The target was a DUF1934 domain-containing protein from Eubacteriales, with the sequence: MPGERPALIQVVSLQRDGRQEETALRRTYSGALRSLPQGPALAYTETDEQGADTRVLLAAEAEGIRLRREGLCSTDLLLAPGQERASAYETPYGAMELTVRTHEAVWLADGQSARVRLRYDVYVAGELLSQNEIRVACRAKP

The starting minibinder had the sequence: MSIIDLILGNPTGMGPYYSDEEKKLVREVAPGLYLYKAPNAWFVREAEKRRWHKAYTEAEAEEVIEELLEEMQ

Folding the sequences together gives this model.
């Protein structure tokens, strides 16, 4: 199969909001490891209890790691360490601007596996909405 | 679900934010440990730590509750 392999993708996410409430999640997905022109990527689909899908792409790029989510709401964040970058957050009710400050975005790969670590903050209108940490362990299926 | 909940943009899909009316739907399952059924997820709250554990099914939430109760002993 050209440039795509089935993979098991374990995601651990921690999020602290502006009210000092923390949310943790650990999930394993069946997804894919991809080779894109700009670098390796991994993709999986989040399906909630109601059956609604969100497609997630993490892709290594020259400047950082792209985190794209496509579903009822969509974002396309380029997480570039040491930078603040604006991005659109699209919803059924309209779009708004996010500012993302990236502290860490690391992609380590060793052939059939990848590990990704992201640490970033999200702002709207100058106010901190969340502090985020995402760790991903991806392994190609035998 | 508030627009801010949607903005957080990670695999968790946001932590729960609920109104005063929705607080009446949160059930205490042990001292300081609460269970909340959100529209698309289940949440277990450790109130003293201000920490939510997200789960996608009731069974997963019950497992979280059991693990936390063991840690509290």
């Amino acid at each position: 199969m050209p440039g795509e392999r089935p993979a098991l993708i374990q995601v651990v996410s921690l999020q602290r909001d502006g009210r000092q409430e923390e949310t943790a999640l650990r999930r394993t997905y069946s997804g894919a490891l991809r080779s894109l022109p700009q670098g390796p990527a991994l993709a999986y689909t989040e399906t909630d209890e109601q059956g609604a899908d969100t497609r997630v792409l993490l892709a290594a790029e020259a400047e950082g790691i792209r985190l794209r989510r496509e579903g009822l709401c969509s974002t396309d964040l380029l997480l570039a360490p040491g930078q603040e970058r604006a991005s659109a957050y699209e919803t059924p009710y309209g779009a708004m601007e996010l500012t993302v400050r990236t502290h860490e975005a690391v992609w380590l790969a060793d052939g059939q596996s990848a590990r990704v670590r992201l640490r970033y903050d999200v702002y709207v209108a100058g106010e901190l909405l969340s502090q985020n940490e995402i760790r991903v362990a991806c392994r190609a299926k035998p | 679900m508030s627009i801010i909940d949607l903005i957080l943009g990670n695999p968790t899909g946001m932590g729960p934010y609920y109104s005063d009316e929705e607080k009446k739907l949160v059930r205490e399952v042990a001292p300081g440990l609460y269970l909340y059924k959100a529209p698309n997820a289940w949440f277990v709250r450790e109130a003293e730590k201000r920490r939510w554990h997200k789960a996608y099914t009731e069974a997963e939430a019950e497992e979280v509750i059991e693990e936390l109760l063991e840690e509290m002993q």

All structures and binding effects described here were computed, not measured.

The first design combined I7M and R51E in the binder, and its modelled interface was less stable than the starting one. Binder Ile7, in the first helix, had rested against target Tyr89, Met96 and Leu129, while Arg51, in the fourth strand, had formed a salt bridge with target Glu22. The variant had no reliable pose. Repulsion between the two glutamates was a plausible cause, although the replacements were not separated.

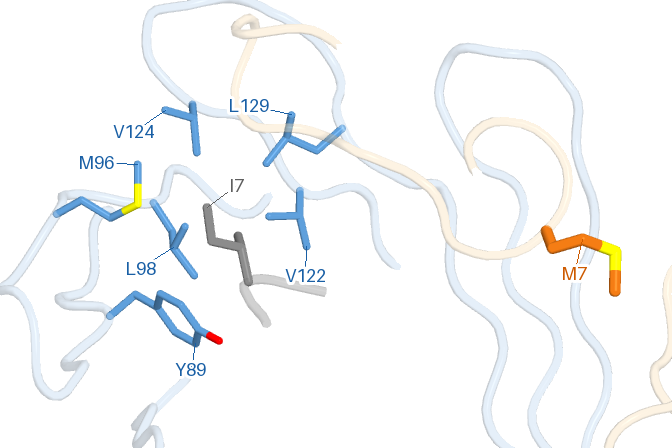
I7M overlaid on the earlier pose near target Tyr89, Met96 and Leu129, with the old side chain gray, the new one orange and target residues blue. Dashes in these pictures mark polar contacts in a single prediction; only those that persist from model to model count as bonds in the text.

Following N10W and H53K, predicted affinity decreased relative to the running best, still the starting design. Binder Asn10 had only grazed target Gln15 and Arg69, as His53 had grazed target Ala24. These faint contacts did not explain why the variant could not be placed with confidence.

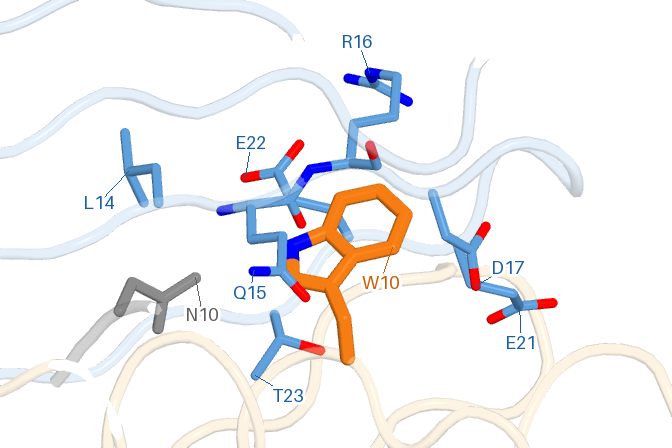
N10W overlaid on the earlier pose near target Gln15, Asp17 and Glu21.

With I3A and R45L, affinity was expected to fall. Binder Ile3 had no stable partner, whereas Arg45, in the third strand, had paired with target Glu21. Leucine could not supply that charge, which may explain why no dependable complex emerged.

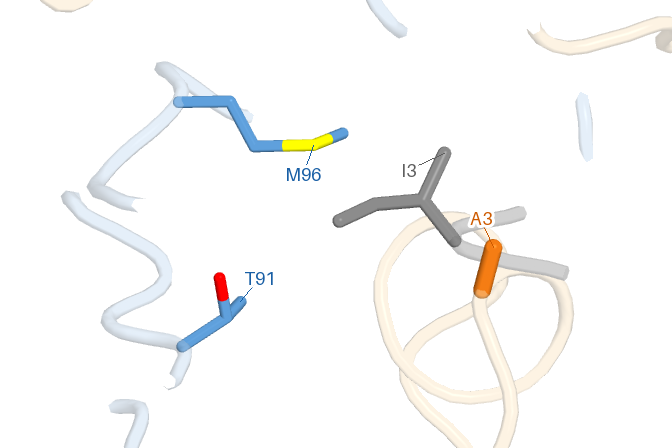
I3A with target Thr91 and Met96.

The next design carried M14L alone, which raised predicted affinity. In a binder loop, Met14 had scarcely reached target Gln15. The pose shifted, and Leu14 lay against target Ser13, Gln15, Thr23 and Leu25, with a backbone hydrogen bond to Gln15. A compact, branched side chain apparently fitted this strand surface better than flexible methionine. This design became the running best.

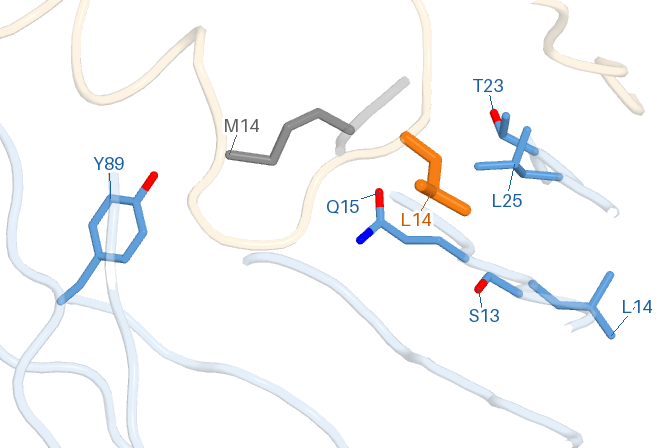
M14L with target Ser13, Gln15, Thr23 and Leu25.

For R50N with E60R, the prediction was greatly reduced binding. Binder Arg50 had formed a salt bridge with target Glu21 and hydrogen bonds to the backbone of target Arg19, Gln20 and Glu22. Binder Glu60, in the second helix, had paired with target Arg27. No trustworthy pose remained, perhaps because one replacement removed an attraction while the other set arginine against arginine.

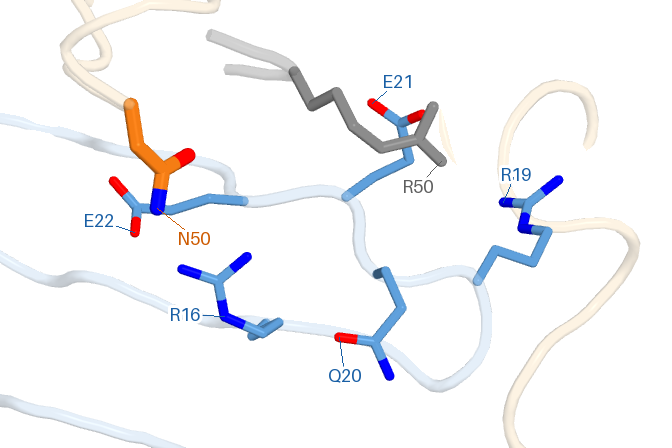
R50N overlaid on the earlier pose near target Arg19, Gln20 and Glu21.

In the variant bearing only R45L, modelled binding was far weaker than in the running best. Exchanging the binder arginine that paired with target Glu21 for a shorter, nonpolar side chain was enough to leave the pose uncertain. This suggested that contact with Glu21 helped hold the binder in place.

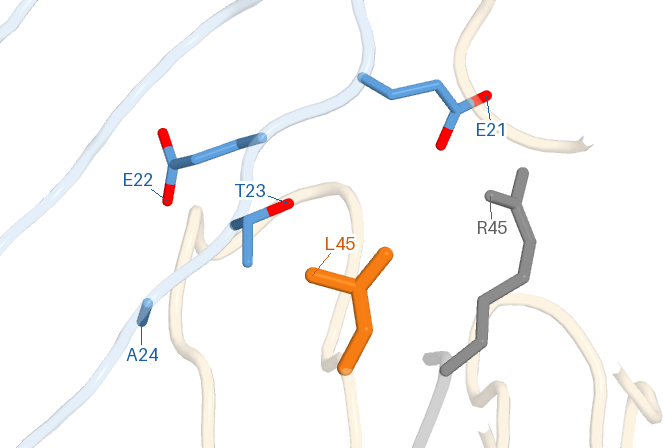
R45L overlaid on the earlier pose near target Glu21 and Thr23.

After F43Y and R50H, the computed interface was about as stable as before, and the running best was retained. Either ring at binder position 43 only brushed target Thr23. Binder His50 gave up the salt bridge and the bonds to target Arg19 and Gln20, but hydrogen-bonded to target Glu21 and preserved the backbone pairing with Glu22, which seemingly sufficed.

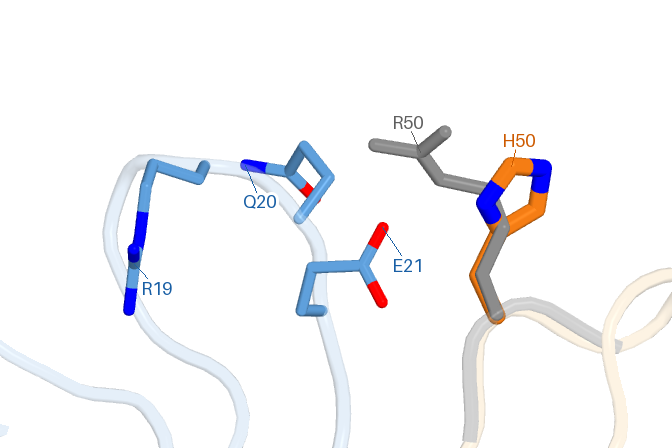
R50H with target Arg19, Gln20 and Glu21.

Predicted affinity following R50Y decreased sharply against the running best. The polar network between binder Arg50 and target Arg19 through Glu22 gave way to an unresolved pose. Since histidine had been tolerated, lost charge alone was an unlikely explanation; the larger tyrosine ring may have fitted poorly beside target Glu21.

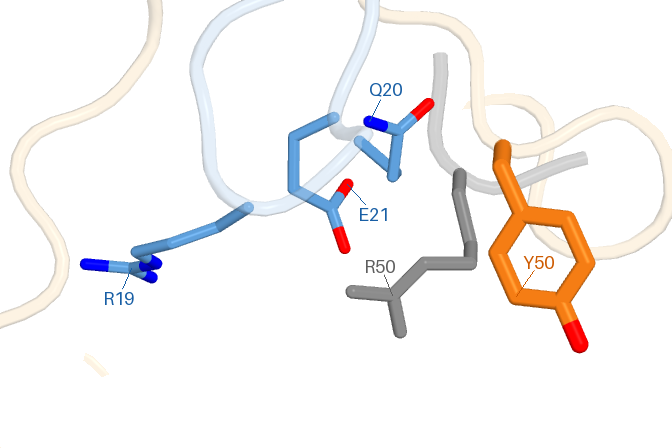
R50Y with target Arg19, Gln20 and Glu21.

With T12V and H53Y, affinity was expected to rise greatly, and both entered the running best. Binder Thr12 had hydrogen-bonded to target Gln15 and Ser130. In a shifted pose, the similarly shaped but nonpolar Val12 sat against target Gln15 and Asn132 and made a backbone hydrogen bond to Ser13. Binder Ile7 gained contact with target Leu129, and binder Gly9 and Asn10 gained backbone bonds to target Gln15 and Arg69, respectively, although Arg50 lost its bond to target Gln20. Binder Tyr53, like histidine, hardly met target Ala24. The contacts pointed to a reseated first helix, but neither replacement could be credited alone.

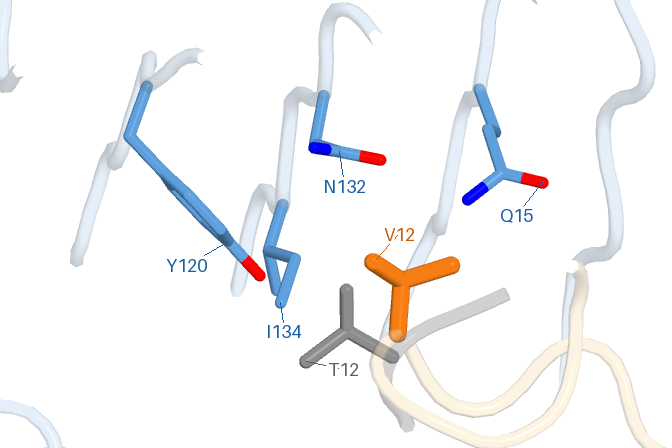
T12V, with the old binder overlaid on the new pose, near target Gln15, Asn132 and Ile134.

Another design paired I3W with L6H, which neither clearly raised nor lowered predicted affinity, and neither was kept. Binder Trp3 added target Tyr93 to the Met96 contact that isoleucine had made. Binder His6, however, only skimmed target Tyr89 and Tyr93, whereas leucine had nestled against Cys73, Thr91 and Tyr93. The gain and loss in packing may have cancelled.

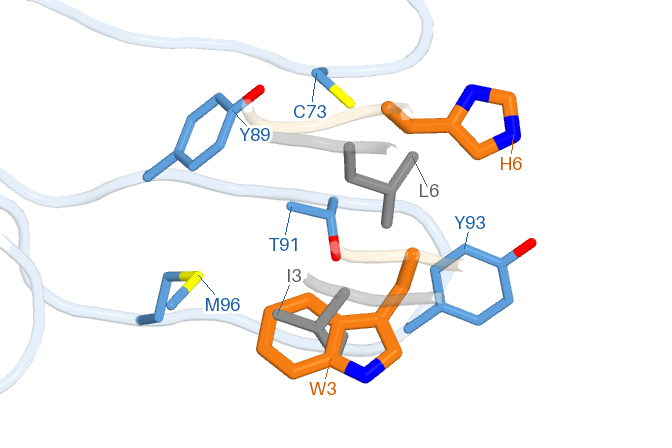
L6H and I3W with target Cys73, Tyr89, Tyr93 and Met96.

For A41L with R45Q, the prediction was much poorer binding. Binder Leu41 touched target Glu49 as alanine had, but the shorter, neutral Gln45 no longer held target Glu21. Backbone bonds from the first helix to target Ser13 and Gln15 also disappeared. The result echoed R45L, although the added bulk at position 41 could have contributed.

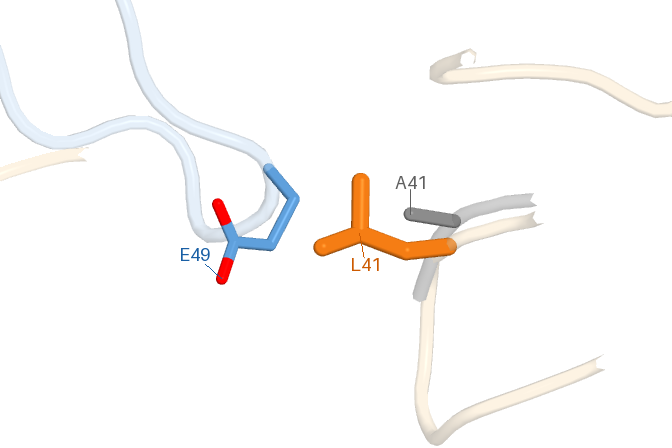
A41L with target Glu49.

In the G13W and Y56W variant, computed binding was weaker than in the running best. Binder Trp13 leaned on target Arg69, which glycine had barely reached, and Trp56 traded target Leu25 for Thr47 while retaining Arg27, Asp48 and Glu49. Binder Gly9 and Val12 lost their backbone bonds to the target, suggesting that a bulky residue just after the helix might have disturbed its seating.

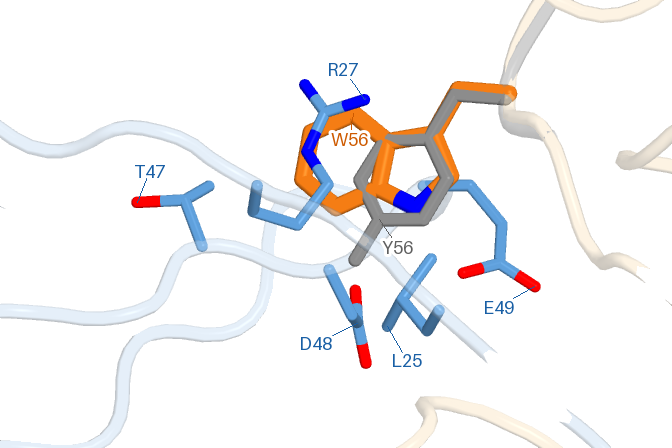
Y56W with target Leu25, Arg27, Thr47, Asp48 and Glu49.

After I4M and Y18F, the modelled interface was far less stable. Binder Ile4 had made no persistent contact, whereas Tyr18, in a loop, had hydrogen-bonded to target Glu49. Removal of the tyrosine hydroxyl was a plausible cause, but with paired replacements and no credible pose, this remained an inference.

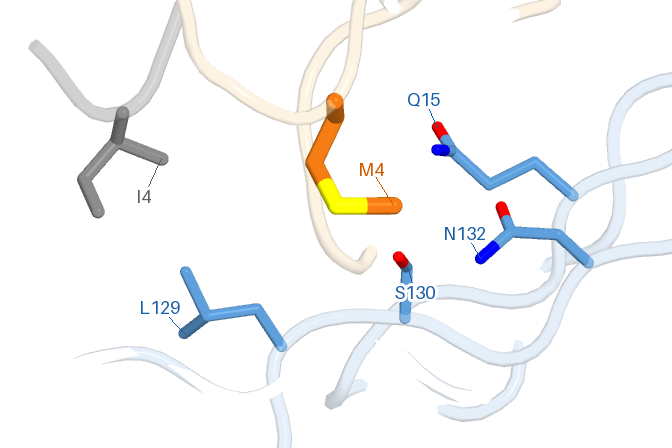
I4M overlaid on the earlier pose near target Leu129 and Ser130.

Following V12T and R45W, predicted affinity was roughly maintained, and the running best stood. Binder Thr12 kept the backbone bond to target Ser13 and the contact with Asn132, while Trp45 lay against target Glu21 in place of the salt bridge. A broad ring could apparently preserve useful contact there without a charge. The result also cautioned against attributing the earlier large gain to valine alone.

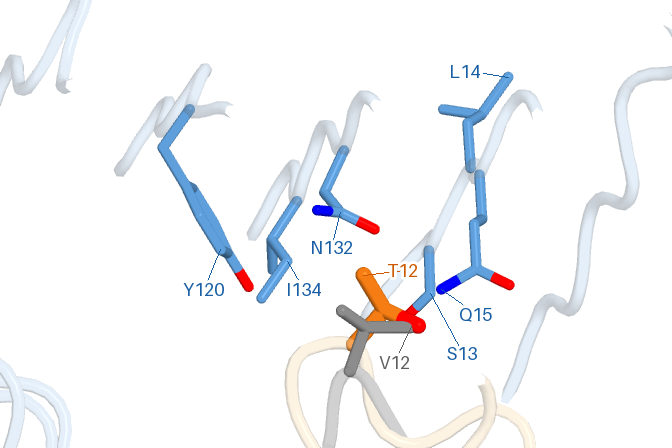
V12T with target Ser13, Gln15 and Asn132.

The next design introduced P11L and P16V, which raised predicted affinity, and both were carried forward. Binder Leu11 retained proline's contact with target Tyr89 and also reached Val122. Binder Val16 left target Asp48 but stayed against Glu49 and Gln50, adding a backbone hydrogen bond to Glu49. Binder Ile4 now met target Leu129, and the backbone bonds to target Tyr89 and Gln15 passed from binder Leu6 and Gly9 to Ile7 and Leu8. Both greater hydrophobic reach and the backbone amides freed by removing proline could have helped.

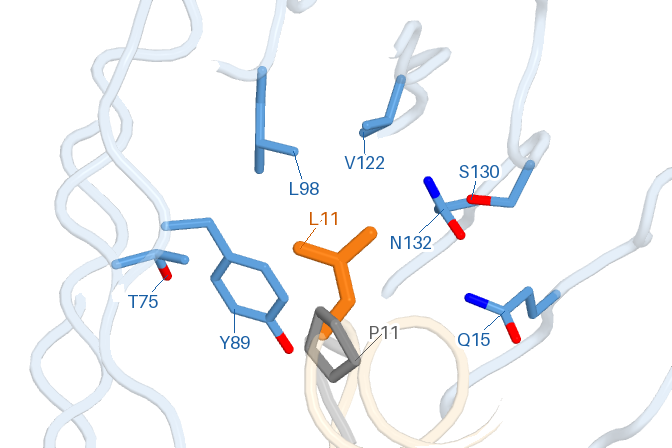
P11L with target Tyr89, Leu98 and Val122.

For V16I with E60D, the prediction was little change in binding, and neither was adopted. Binder Ile16 reproduced valine's contacts, while the shorter Asp60 lost the salt bridge to target Arg27. Binder Tyr56 gained a hydrogen bond to target Glu49, and Leu11 lost contact with target Tyr89. The salt bridge thus appeared dispensable in this setting.

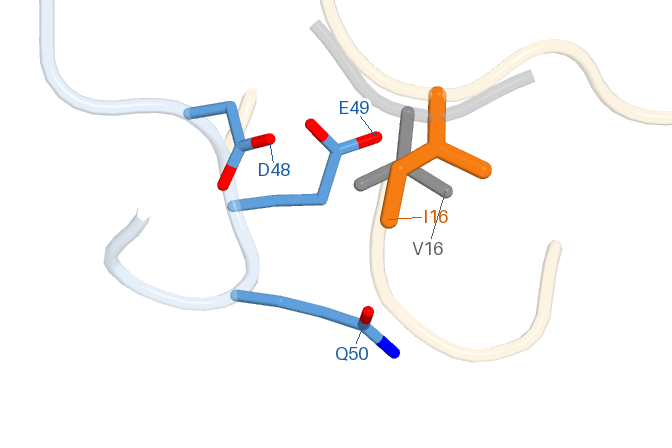
V16I with target Asp48, Glu49 and Gln50.

In the I3H and N10R variant, predicted binding was far weaker than in the running best. Binder Ile3 had rested on target Tyr93, and Asn10 had touched target Cys73 and made a backbone bond to Arg69. No reliable pose was obtained. A long, positive side chain near target Arg69 may have been unfavorable, as may a more polar residue at binder position 3.

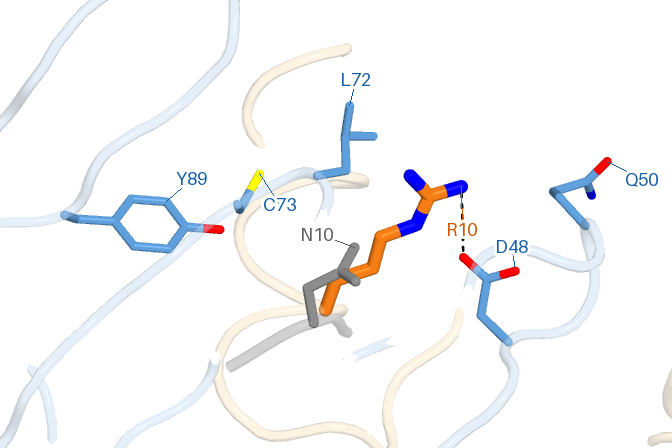
N10R with target Leu72, Cys73 and Tyr89.

The best design overall carried P11L, T12V, M14L, P16V and H53Y. It had a confidently modelled interface and was predicted to bind far better than the starting design.

Its sequence was: MSIIDLILGNLVGLGVYYSDEEKKLVREVAPGLYLYKAPNAWFVREAEKRRWYKAYTEAEAEEVIEELLEEMQ

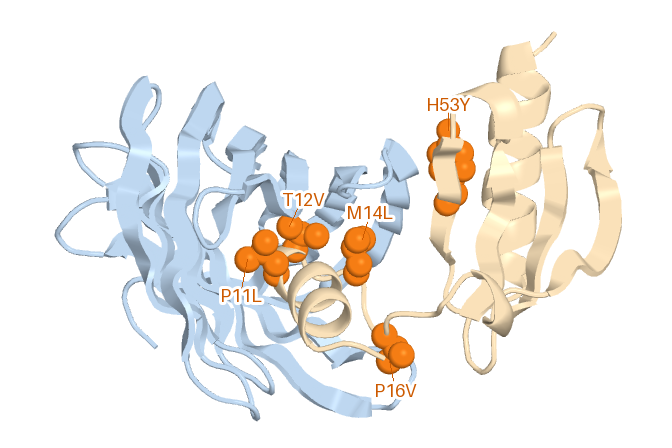
The final complex, with the target pale blue, the binder pale orange and side chains that differ from the start as orange spheres.

Taken together, the predictions favored a binder with aliphatic side chains along its first helix and the following loop. Binder Ile3, Ile4, Leu6, Ile7, Leu8 and Leu11 covered a target surface including Tyr89, Tyr93, Met96, Val122 and Leu129. Leucine at binder position 14, against target Ser13, Gln15, Thr23 and Leu25, was the only gain shown in isolation. Beta-branched residues suited position 12 (valine or threonine) and position 16 (valine or isoleucine).

The favored designs also paired the backbone of binder residues 50, 52 and 54 with target Glu22 and Ala24, set Arg51 against target Glu22, and placed Tyr18 and Tyr56 at target Glu49. They engaged target Glu21 from binder positions 45 and 50, where arginine served well and tryptophan and histidine, respectively, were tolerated in paired replacements. The predictions argued most directly against leucine at 45 and tyrosine at 50. Less certainly, because these replacements came in pairs, they disfavored glutamine at 45, asparagine at 50, bulky residues at 10 and 13, charge reversal at 51 or 60, and loss of the Tyr18 hydroxyl.